# Fitting a minibinder to the strands of a RidA protein

An exposed β-strand poses a mixed chemical problem. Its backbone offers hydrogen bonds, while the side chains around it can set greasy patches right beside charges that are costly to bury. A 71-residue minibinder faced such a site on a RidA family protein from an unclassified Streptomyces.

Target sequence: MSGGPVFTSGQGPLDPATNEMPADFAAQATRVLSNLVAVFEAAGSSKDRIVKCTCYLSDRKNFPEFNRVYREFFADCSPLPARTTVVAQLVREGVLVEIDAVAEV

Starting binder: GKELNVTFVIDEKDLDKTIDKFEELIKKVNEKGEIDVETPYEQLKKQPPKTIIAVILTILANIPGATVTIN

This is the structural model for those sequences.
Amino acid sequence: MSGGPVFTSGQGPLDPATNEMPADFAAQATRVLSNLVAVFEAAGSSKDRIVKCTCYLSDRKNFPEFNRVYREFFADCSPLPARTTVVAQLVREGVLVEIDAVAEV
Amino acid sequence: GKELNVTFVIDEKDLDKTIDKFEELIKKVNEKGEIDVETPYEQLKKQPPKTIIAVILTILANIPGATVTIN
């Protein structure tokens, strides 16, 4: 029985416990995805129930590396979530990637 | 310009047809090269109706010049 779609706000690469973020793009992308899953788990969903990610990159040069990290992160999910990727200036200095998403509960 | 200037219609009574028309729109969006959209259309059709609509709406929210009507 489906509980319906749940939406997150944009998740950034900060460690929720320490407020630190890595400088490296791949590490930021991994942290954002892990933060996203944690928020969905708190809402009663799970990684394999994520159906859409909207991804914001600060620099288009990071798109190939983002694809590798994203595909590796969701490698145990079939299918991968639907995805939109855009290039956008992000509000917090040093943030290279932000993701908001939709999951089924 | 960079805008598509399209009104997309979600027909709640025939979401499979809606998804087929959505795929056509997204092909044009990806051809313009300003945003990248990847959608697993066969798997999307298997989702509950509210979730199909949510995915479509969140994709359209980032397409400049697109508006949506739900029938």

All structures here were computed rather than measured, so every effect on binding is a prediction too.

At the start, the binder's second strand paired with the target backbone at R83 and T85, while its third helix lay across target P5, F7, V51 and K52. Each variant was built from and compared with the best design so far, called the reference. Replacements always refer to the binder.

## 1. N62Y

My guess from the modeling was that N62Y weakened binding. In helix 3, the asparagine had only grazed target T54, Y56 and T84. Tyrosine rested against the first two and hydrogen-bonded to Y56. Elsewhere, the binder gained contacts with target P81 and V51, while its T58 left target F7. These contacts did not readily explain the decline.

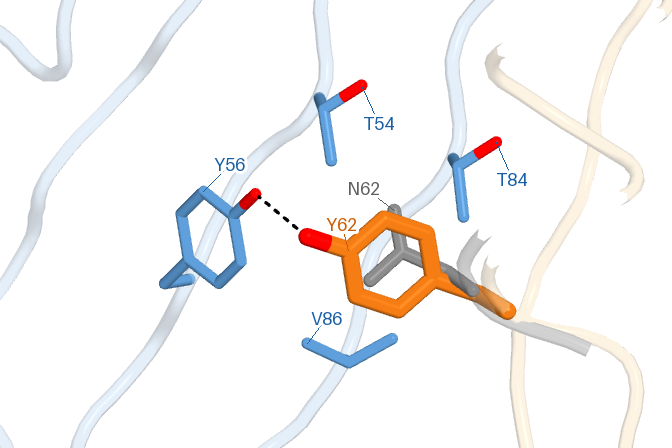
N62Y near target T54, Y56, T84 and V86, with the old side chain gray, the new one orange and target residues blue. Throughout, dashed lines are the polar contacts of just the one model drawn; the discussion ignores those that don't recur across predictions.

## 2. D36R/V55S

In silico, the D36R/V55S variant's affinity fell far below the reference's. Binder D36, in strand 2, had formed a salt bridge with target R83, and binder V55, in helix 3, had leaned on target V51 and K52. The variant could not be placed reliably. Charge repulsion and lost nonpolar surface were both plausible causes.

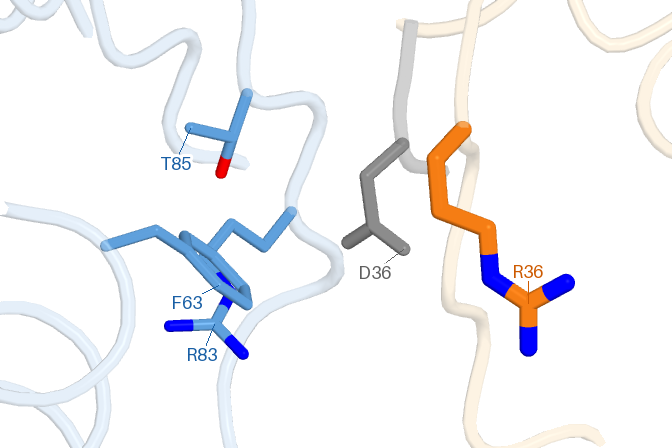
D36R with target F63, R83 and T85.

## 3. D36Q/V55F

The predicted change in binding for D36Q/V55F was a large decrease. Again, no trustworthy bound arrangement emerged. Glutamine removed the charge facing target R83, and phenylalanine may have crowded target V51 and K52, but the two effects could not be separated.

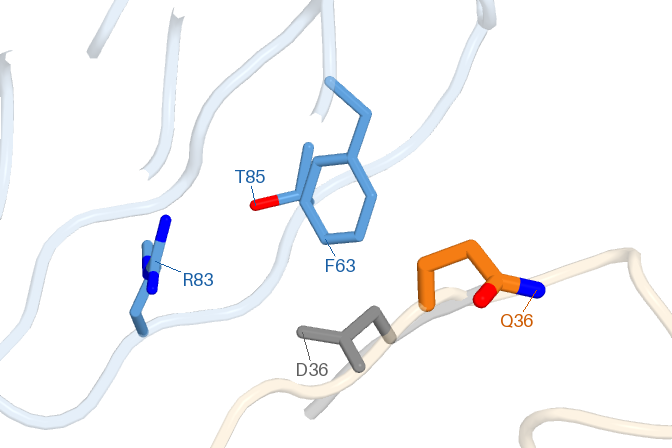
D36Q beside target F63, R83 and T85.

## 4. E3S/Q47L

The sequence containing E3S/Q47L was predicted to bind more tightly, and it became the reference. Both positions lay in loops. Position 3 had no lasting contact with the target before or after. At position 47, glutamine had merely brushed target V51, whereas leucine settled against it, and binder T51 gained packing against target E104. The nonpolar match between leucine and valine seemed the likelier cause, although Q47L was never tested alone.

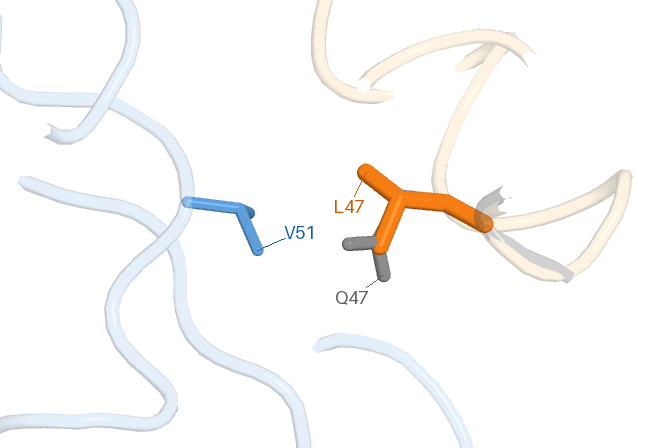
Q47L next to target V51.

## 5. I35Y/A54V

My reading of the prediction was that I35Y/A54V greatly weakened binding. Binder I35, in a loop, had rested on target V86, and binder A54, in helix 3, on target P5 and F7. Either larger side chain might have been hard to accommodate, but the modeled complex was too uncertain to tell.

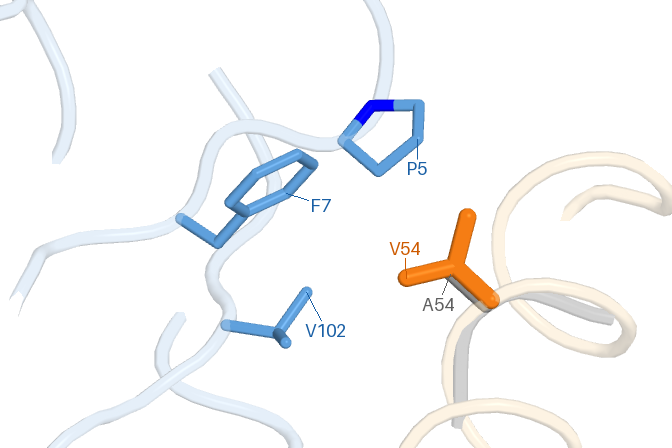
A54V with target P5, F7 and V102.

## 6. E38W/Q43I

The computed affinity of E38W/Q43I declined relative to the reference. In strand 2, tryptophan kept the backbone hydrogen bond to target R83 and spread over target L80, P81 and A82, but gave up glutamate's salt bridge to R83. Position 43, in helix 2, touched target P79 either way. The added packing perhaps failed to repay the lost charge pair.

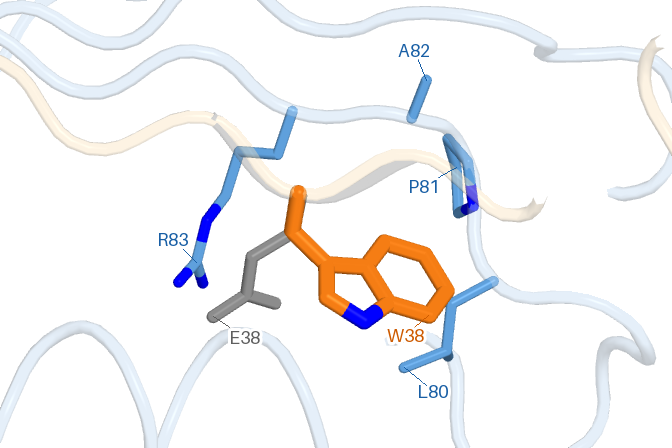
E38W alongside target L80, P81, A82 and R83.

## 7. K21E

For K21E, the predicted change in binding was essentially nil. This helix 1 position made no persistent contact with the target as lysine or glutamate, which probably explained why reversing its charge mattered so little. The reference kept lysine.

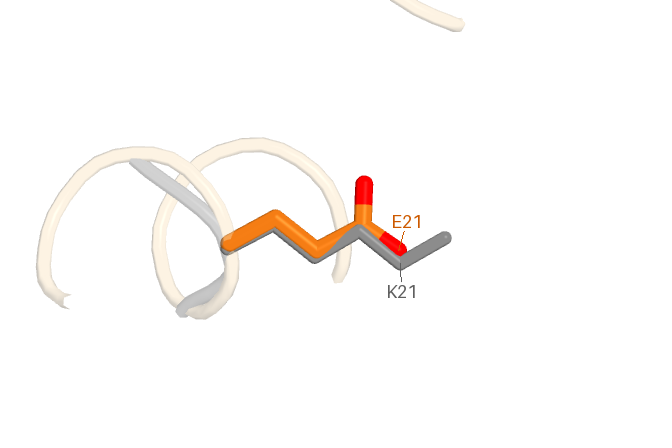
K21E, with no target residue close enough to be drawn.

## 8. A54T

The sequence containing A54T was predicted to bind more loosely. Alanine had fitted against target P5 and F7. Threonine touched target F7 and V102 instead, and binder T58 lost its contact with F7. As a lone replacement, it suggested that this spot poorly tolerated even a modest addition of bulk or polarity.

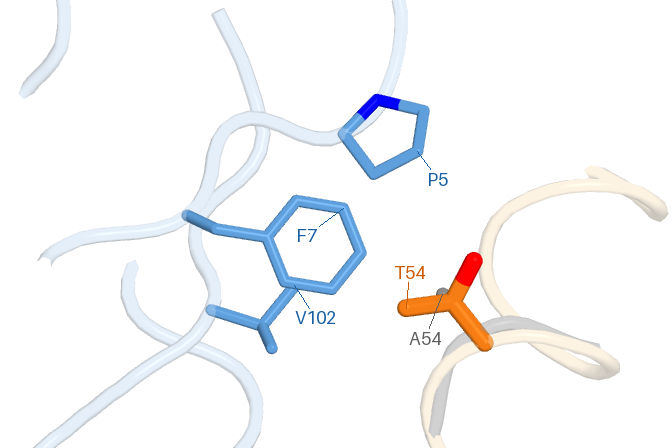
A54T among target P5, F7 and V102.

## 9. P48A/T51F

Going by the model, I took P48A/T51F to weaken binding sharply. Alanine at loop position 48 lost proline's contact with target E104. In helix 3, phenylalanine reached target G4 and P5 and still touched E104, but lacked threonine's hydrogen bond to E104 and its contact with target V51. Binder V55 also came off target K52. A looser hold around E104 was a plausible cause, to which both replacements could have contributed.

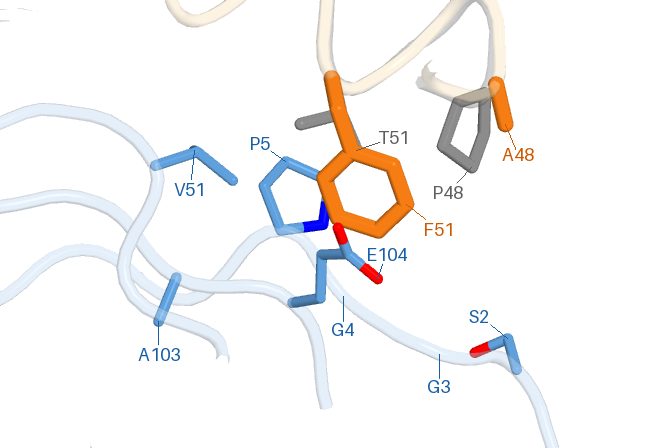
T51F and P48A with target S2, G3, G4, P5, V51, A103 and E104.

## 10. I35V/T51S

In silico, the affinity of I35V/T51S was on par with the reference, which stayed in place. Valine still covered target V86. Serine gave up packing against target V51 and E104 but preserved the hydrogen bond to E104, hinting that the hydroxyl mattered more than threonine's methyl group. Binder V55 again left target K52, so that contact looked dispensable.

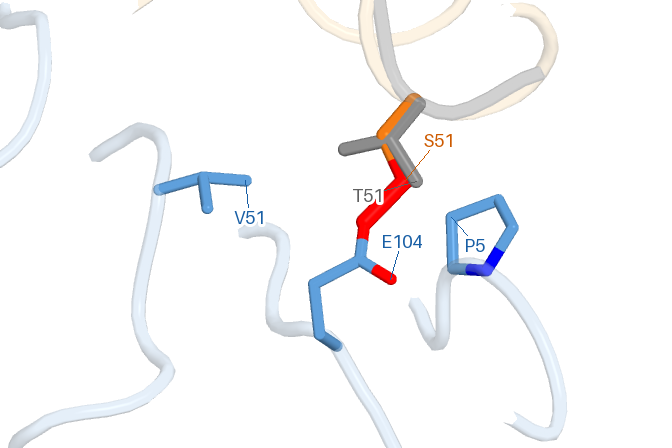
T51S near target P5, V51 and E104.

## 11. N62L

The computed effect of N62L on binding was negligible, and it was not kept. Leucine skimmed target T54, Y56 and T84, much as asparagine had, along with target V86. Binder T58 lost target F7 here too, so that loss alone probably did not explain the predicted declines with N62Y and A54T.

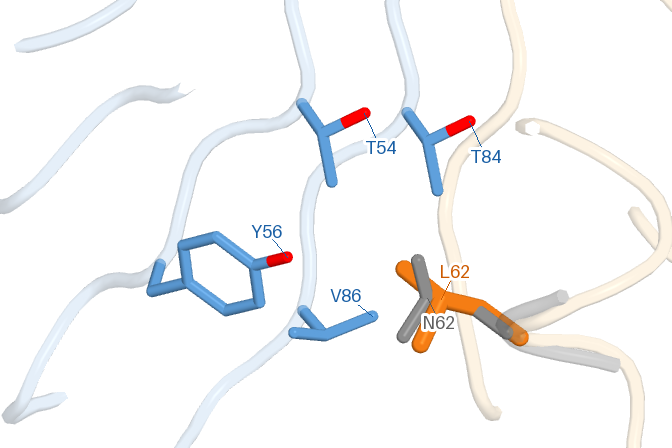
N62L with target T54, Y56, T84 and V86.

## 12. D36N/A54F

The sequence containing D36N/A54F was expected to bind far more loosely. Asparagine retained the contact with target F63 and the backbone bond to target T85, but not the salt bridge to target R83. Phenylalanine stayed against target P5 and F7. Binder T58 traded F7 for a hydrogen bond to target K52, and binder V37 met target T84. The missing charge, the bulky ring or both may have been responsible.

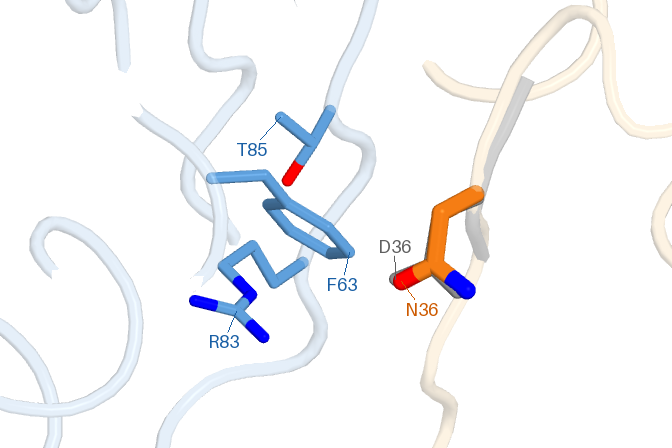
D36N facing target F63, R83 and T85.

## 13. D36Y/V37N

My guess, based on the prediction, was that D36Y/V37N weakened binding. Tyrosine also preserved the contacts with target F63 and T85 while losing the salt bridge. Next along the strand, valine had only grazed target R83 and T84, whereas asparagine lay against T84 and hydrogen-bonded to it. Binder T39 also gained a contact with target A82. These additions apparently could not make up for the charge pair.

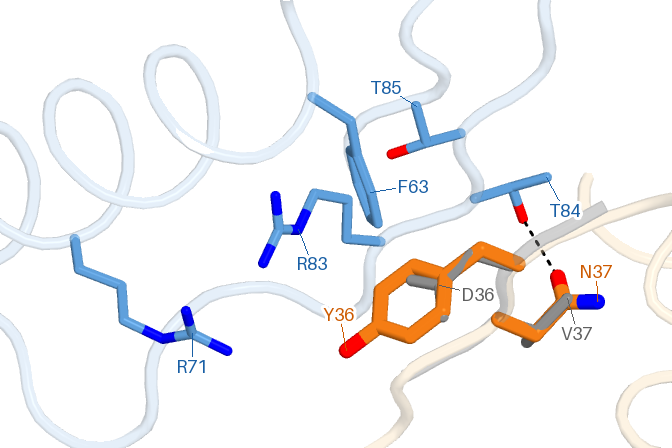
D36Y and V37N with target F63, R71, R83, T84 and T85.

## 14. I59T

The modeled affinity of I59T improved over the reference, and the replacement was carried forward. In helix 3, isoleucine had pressed against target K52, while threonine only lightly touched K52 and target T84. Lighter contact did not itself explain the gain, though a smaller, polar side chain may have been a better neighbor for the charged lysine.

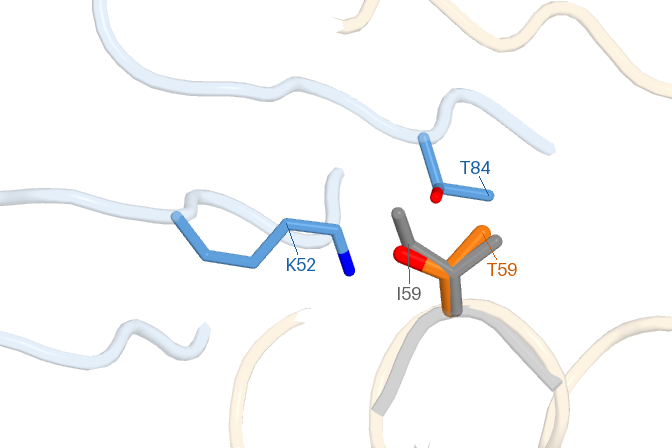
I59T beside target K52 and T84.

## 15. V55A/T58V

The predicted change for V55A/T58V was a steep drop in binding. Within helix 3, alanine no longer reached target V51 or K52. Valine at position 58 kept target F7 and added target K52 and V102, while binder V37 and T39 gained contacts with target T84 and A82, respectively. A gap at position 55, or the loss of a hydroxyl near the lysine, may have outweighed the new packing.

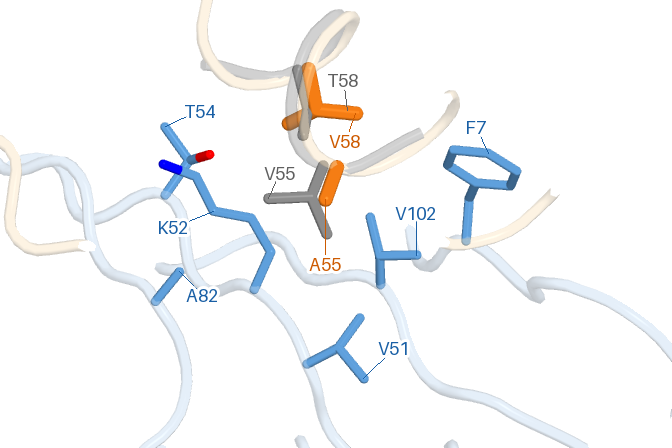
T58V and V55A with target F7, V51, K52, T54, A82 and V102.

## 16. T39I/K50D

The sequence containing T39I/K50D was predicted to bind more tightly and became the reference. Loop position 39 brushed target A82 before and after, and position 50 stayed against target P5, so the contacts offered no explanation. Aspartate often stabilizes the beginning of a helix and might have done so in helix 3, but neither replacement was tested alone.

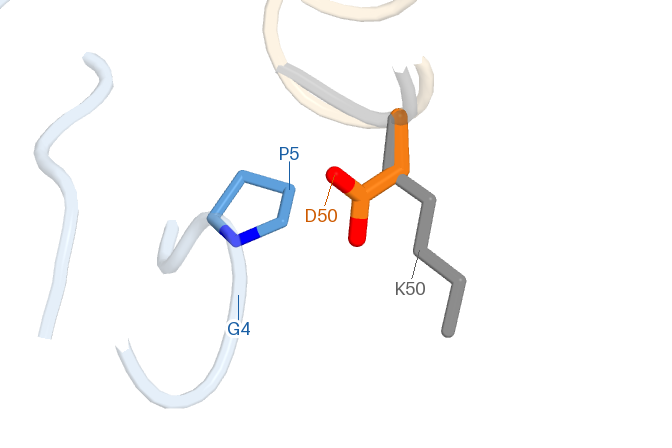
K50D near target G4 and P5.

## What this target wants from a binder

The best design combined E3S/T39I/Q47L/K50D/I59T and was predicted to bind far better than the start.

Final binder: GKSLNVTFVIDEKDLDKTIDKFEELIKKVNEKGEIDVEIPYEQLKKLPPDTIIAVILTTLANIPGATVTIN

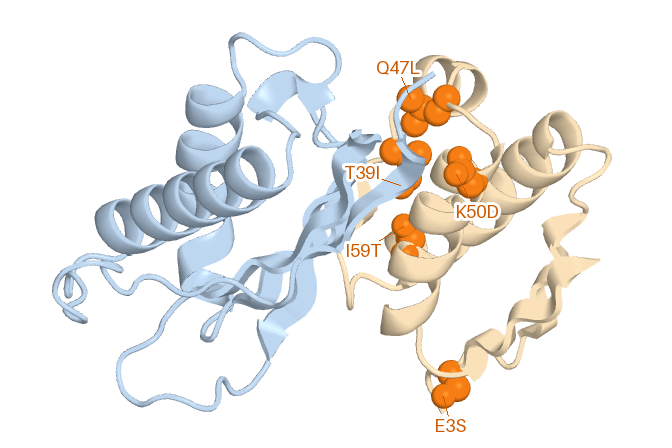
The whole final complex, with the target pale blue, the binder pale orange and side chains that differ from the start as orange spheres.

Its confidently modeled interface retained the strand pairing. It also showed a salt bridge from binder E38 to target R71, contact between binder T58 and target V102, and a hydrogen bond from binder T59 to target K52.

Along the binder's strand, the predictions favored acidic side chains at positions 36 and 38, complementing target R83 alongside the backbone hydrogen bonds. Every variant that removed either charge fared worse, although each carried a second replacement. In the loops, they favored moderately sized aliphatic residues: isoleucine or valine at 35 against target V86, and leucine at 47 against target V51.

On the binder's third helix, they favored a small hydroxyl-bearing residue at 51 for target E104, alanine at 54 over target P5 and F7, valine at 55 against target V51, and threonine at 59 beside target K52. The preferences at 54 and 59 had the cleanest support, coming from single replacements. The predictions argued against enlarging position 54, putting aromatic rings at 51, 55 or 62, and trading a salt bridge for extra packing.